# Side-chain swaps in a minibinder against YjdB

The target is the uncharacterized protein YjdB from Bacillus subtilis.

Target sequence: HEINSTPTEVKNISISPTHVIKIQDYNLPLKVGETYSVKNNSATRYWTDNQKVAEVDQNGLVTAKSKGKATITLFKGTAVFGKVYVTVY

Starting binder: SKEFDRIMKFAKNLLKEYGKTVSANSMKDFFREVVKEDLPDESPEEIKKRINIIEGVIEEEIKEIKQ

Every structure and every shift in binding described here comes from prediction, not from measurement.

## Candidate 1: V22→T

In the loop after the binder's first helix, V22 becomes threonine. The swap is predicted to boost binding. Valine rests against target W47 and D49, and the similarly shaped threonine keeps those contacts while adding a hydrogen bond to the D49 backbone. The gain probably comes from placing a hydroxyl beside a backbone partner without adding bulk. This candidate becomes the baseline.

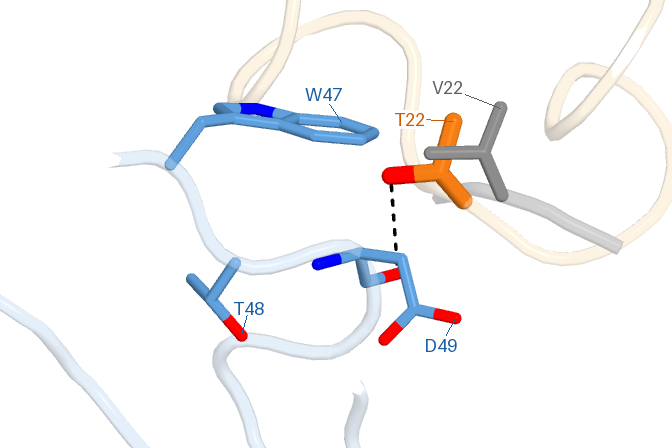
V22→T beside target W47, T48 and D49, with the old side chain in gray, the new one in orange and target residues in blue. The close-ups each come from a single predicted structure, whose polar contacts are dashed; the text counts only contacts that most of the models share.

## Candidate 2: Y18→H

Histidine replaces Y18 in binder helix 1, and the modelled interface deteriorates sharply. Both rings lie against target W47 and D49, but the shorter histidine lacks tyrosine's hydrogen bond to target K83. Binder T22 also loses its hold on D49, and binder S26 trades a hydrogen bond to W47 for one to target Q51. In this setting, the smaller ring seems to loosen the surrounding network. The baseline keeps Y18.

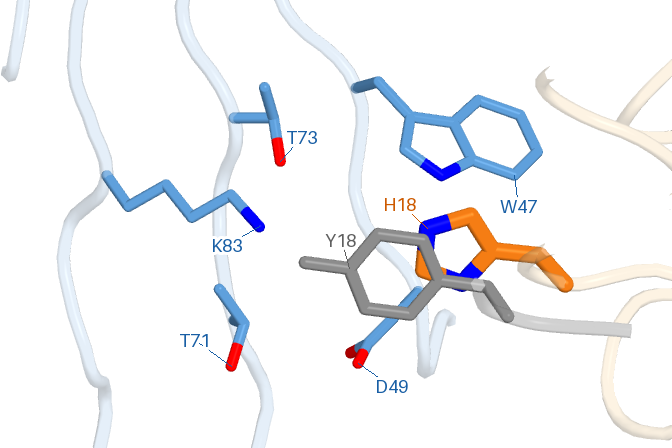
Y18→H among target W47, D49, T71, T73 and K83.

## Candidate 3: E33→R

E33→R reverses a charge on binder helix 2. Predicted binding is essentially unchanged. Neither side chain has a lasting contact with the target, which may explain the tolerance, and small gains and losses elsewhere appear to cancel. The swap is not kept.

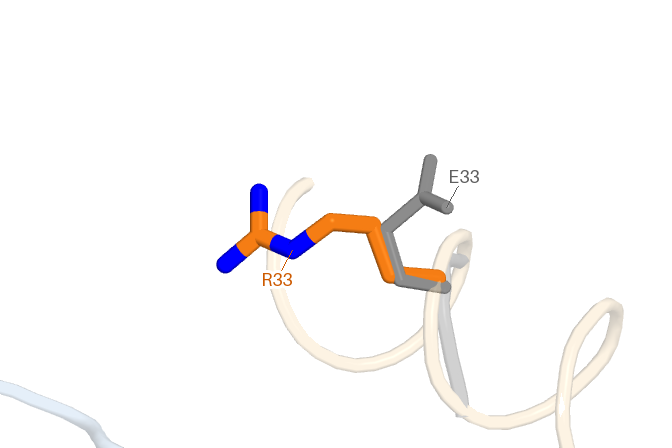
E33→R, with no target residue near enough to be shown.

## Candidate 4: T22→K, S26→W, D38→W

Lysine enters the binder's loop at position 22, and tryptophans replace S26 and D38 on helix 2. By the model, this candidate is far less likely to bind. In the baseline, T22 hydrogen-bonds to the backbone of target D49, S26 to target W47 and the T48 backbone, and D38 forms a salt bridge with target R45. With the larger side chains, the binder cannot be placed reliably. Crowding and lost polar pairing are both plausible, but no single swap can be blamed. The baseline stands.

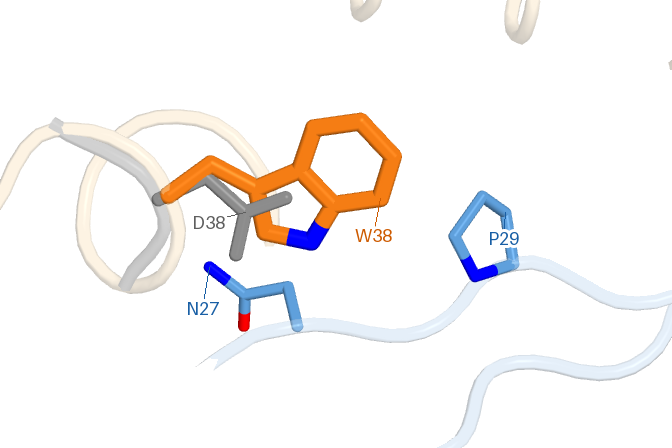
D38→W near target N27 and P29, with the old binder overlaid on the new pose.

## Candidate 5: F10→H

On binder helix 1, F10 becomes histidine, which is predicted to diminish binding greatly. Histidine meets target F75 and T78 just as phenylalanine does, and binder Y18 even gains contact with target T71, so the contacts alone do not explain the drop. A polar ring may be costly to bury against F75. The swap is dropped.

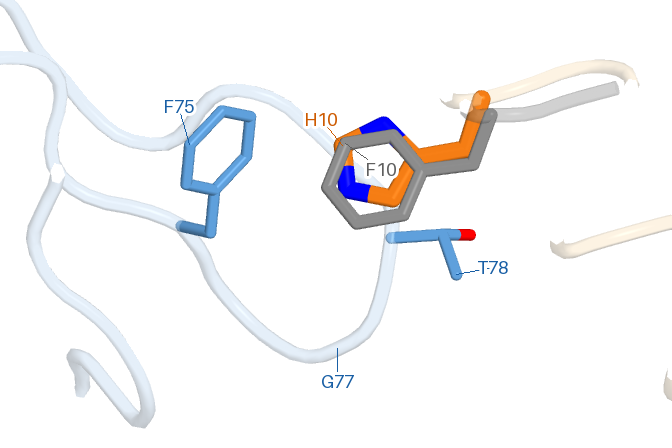
F10→H next to target F75, G77 and T78.

## Candidate 6: L14→M, T21→K, V57→I

This candidate combines L14→M and T21→K on binder helix 1 with V57→I on helix 3. The modelled interface holds about level. Methionine keeps leucine's contact with target W47 and also reaches F75. K21 gives up threonine's faint touch on target D49, and position 57 stays clear of the target.

Elsewhere, binder S26 and E33 gain hydrogen bonds to target Q51 and Q58, while polar links to target K83 and the D49 backbone disappear. These changes may offset one another. None of the swaps is carried forward.

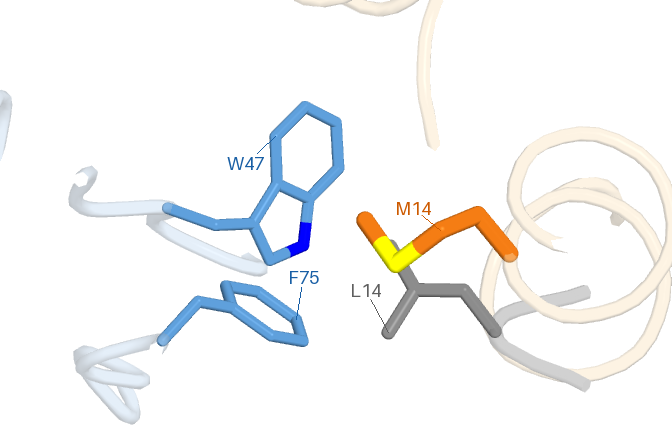
L14→M beside target W47 and F75.

## Candidate 7: E17→W

Tryptophan takes the place of E17 on binder helix 1, and predicted binding falls steeply. The glutamate forms a salt bridge with target K83, whereas tryptophan lies against a different patch, target P7, T8, K11 and V80. Binder Y18 also loses contact with target D49, and hydrogen bonds around binder S26 rearrange. The new packing apparently cannot make up for the lost charge pair and the disturbance nearby. E17 stays.

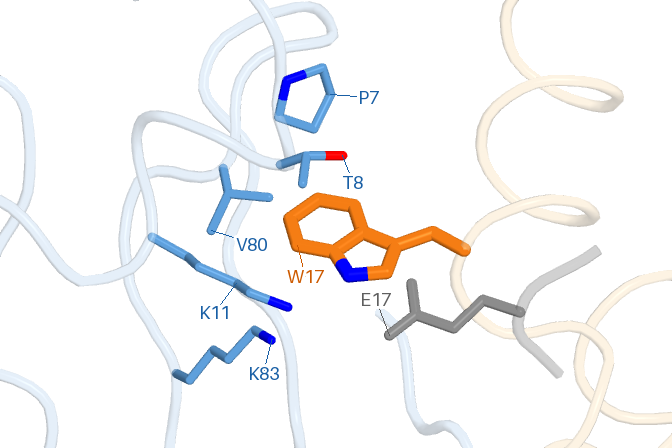
E17→W with target P7, T8, K11, V80 and K83.

## Candidate 8: Y18→H, T21→R, E33→R

Y18→H and T21→R on binder helix 1 come together with E33→R on helix 2. The modelled interface improves slightly. Where T21 only grazes target D49, arginine forms a salt bridge with it and lies along D49 and N50. H18 gives up the bond to target K83, but stays against W47 and D49, reaches T71 and hydrogen-bonds to D49. Binder T22 now bonds to D49 backbone to backbone, while binder R33 merely brushes target Q58.

Alone, Y18→H is strongly unfavorable and E33→R is neutral. This suggests that R21 helps histidine settle around target D49, although T21→R is never tested by itself. All three swaps enter the baseline.

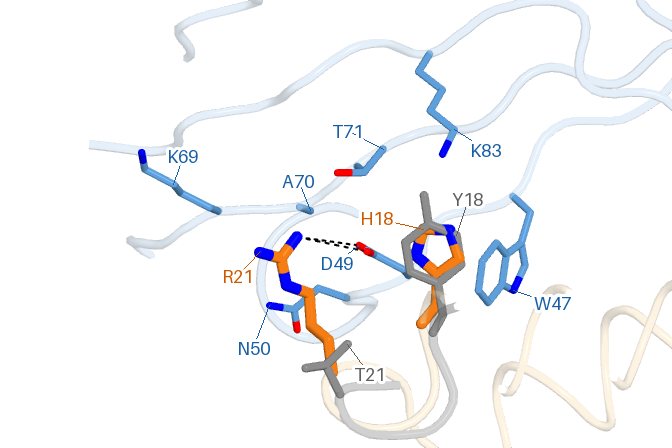
Y18→H and T21→R among target W47, D49, N50, K69, T71 and K83.

## Candidate 9: R6→S

Near the start of binder helix 1, R6 shrinks to serine. The model makes this candidate slightly less likely to bind. Arginine skims target T78, and serine has no persistent partner. Binder R21, T22 and S26 actually gain hydrogen bonds, so the contacts give no clear reason for the small decline. The baseline retains R6.

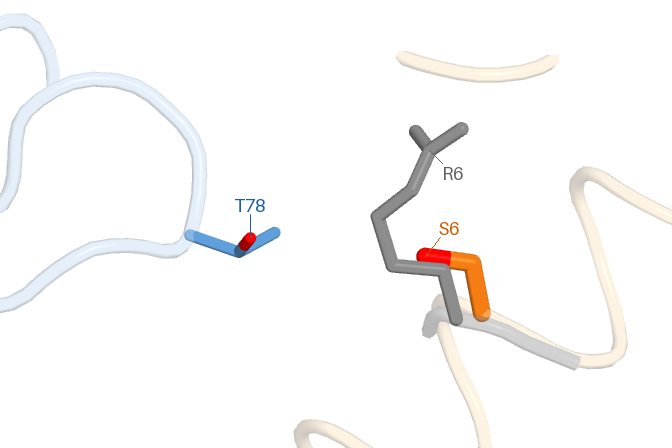
R6→S near target T78.

## Candidate 10: F10→L

Leucine replaces F10 on binder helix 1 and is predicted to boost binding. It sits against target F75 and T78, as phenylalanine does. Binder R21 gains contact with target K69, while binder M27 loses contact with target W47. Taken with F10→H, the result suggests that this site rewards a nonpolar side chain and has no need of a ring; leucine may simply fit better. L10 joins the baseline.

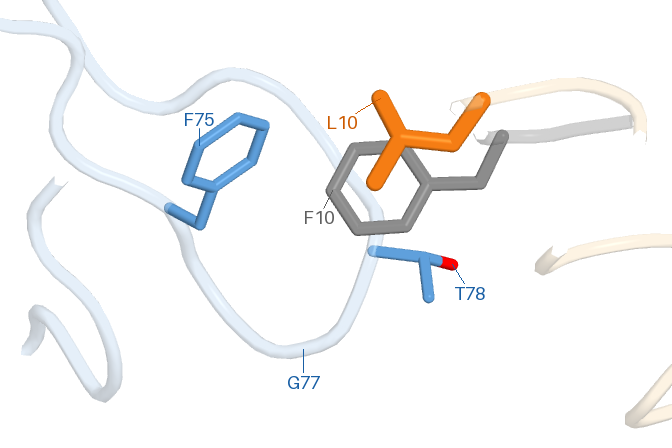
F10→L next to target F75, G77 and T78.

## Candidate 11: L14→F, S26→Q, V34→E

The binder takes L14→F on helix 1, plus S26→Q and V34→E on helix 2. It is far less likely to bind, by the model. In the baseline, L14 nestles against target W47 and F75, S26 lightly touches target W47, T48 and Q51, and V34 leans on target R45. The new arrangement is too uncertain for its contacts to be read. Extra bulk near W47 may be responsible, or a charge where valine packed, but the effects cannot be separated. All three swaps are discarded.

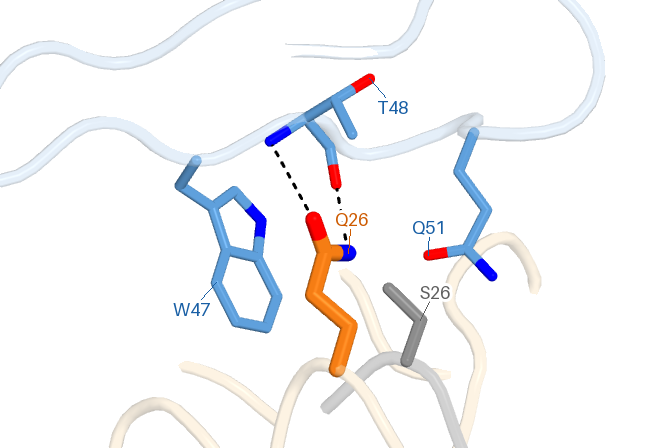
S26→Q beside target W47, T48 and Q51.

## Candidate 12: R21→Y, T22→K, S26→Y

R21→Y, T22→K and S26→Y alter the binder's loop and the helices on either side. The modelled interface deteriorates badly. Y21 loses arginine's salt bridge to target D49 and instead bonds through its backbone to target Q51. K22 stays against target W47 and D49, but exchanges the backbone pairing with D49 for hydrogen bonds to Q51 and the T48 backbone. Y26 rests on W47.

Binder E17 and H18 also lose their polar links to target K83 and D49, and binder R33 comes close to the similarly charged target R45. The new contacts seem a poor trade for the network around D49. The baseline is unchanged.

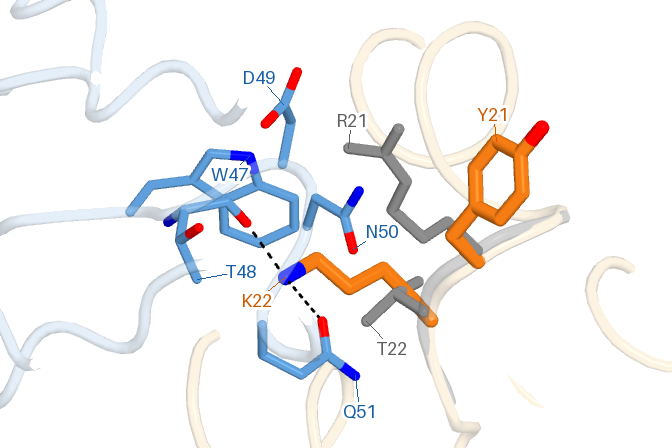
T22→K and R21→Y with target W47, T48, D49, N50 and Q51, the old binder superimposed on the new pose.

## Candidate 13: R6→A

Alanine replaces R6 on binder helix 1, leaving predicted binding about where it was. Either residue makes only glancing contact with target T78, so arginine's length and charge appear to matter little here. The swap is not adopted.

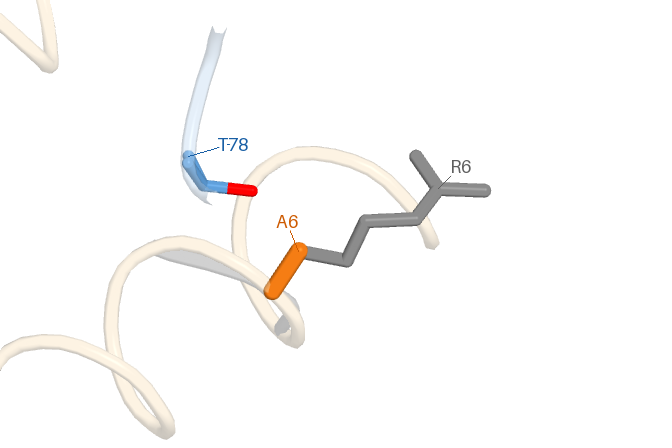
R6→A near target T78.

## Candidate 14: R21→D, R33→N, E37→Q

R21→D on binder helix 1 accompanies R33→N and E37→Q on helix 2. Together they are predicted to diminish binding severely. In the baseline, R21 forms a salt bridge with target D49 and E37 with target R45, while R33 has no regular partner. The model finds no dependable placement for the new binder. Aspartate could repel D49, and glutamine cannot form a salt bridge, though neither effect is isolated. The baseline stays in place.

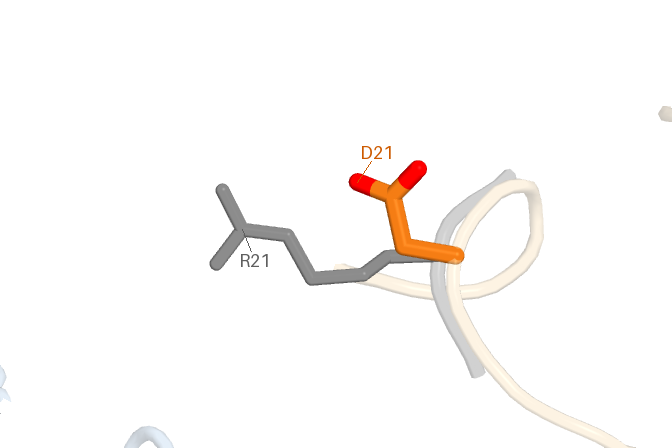
R21→D with the old binder overlaid on the new pose and no target residue within drawing range.

## The final design

The best design overall is candidate 10, which carries F10→L, Y18→H, T21→R, V22→T and E33→R. By the model it is far more likely to bind than the starting binder, and its interface is predicted with confidence.

Final binder: SKEFDRIMKLAKNLLKEHGKRTSANSMKDFFRRVVKEDLPDESPEEIKKRINIIEGVIEEEIKEIKQ

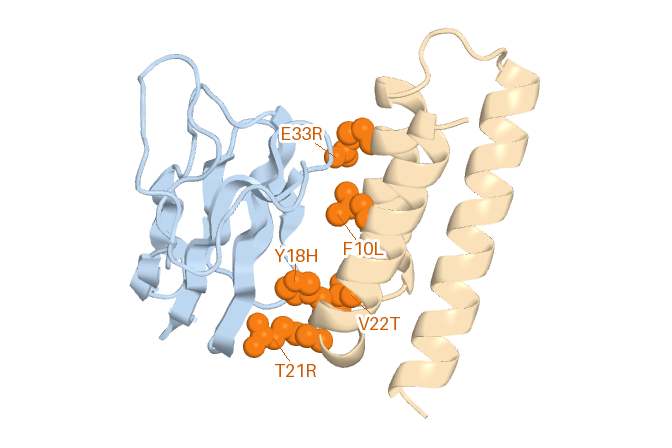
The final complex, with the target in pale blue, the binder in pale orange and the side chains that differ from the start as orange spheres.

## What YjdB wants from a binder

The predictions favor nonpolar cover for target W47 and F75, supplied by binder L10, L14 and F30. At position 10, leucine does better than phenylalanine, and histidine does far worse. F30 is never varied, so its role rests on contacts alone.

Around target D49, they favor a polar cluster on the binder: a small threonine at 22, a positive arginine at 21 and a hydrogen-bonding histidine at 18. That histidine is favored only in combination; as a lone swap it falls far behind tyrosine. Acidic binder residues meet the target's positive charges, E17 pairing with K83, and E37 and D38 with R45, against which binder V34 also packs. Binder positions 6 and 33 appear to matter little.

The predictions disfavor tryptophan at binder position 17, along with every tested combination that enlarges S26 or removes a salt bridge to target D49 or R45, although those changes always come with others. They favor compact side chains near target W47 and matched charges around it over added bulk.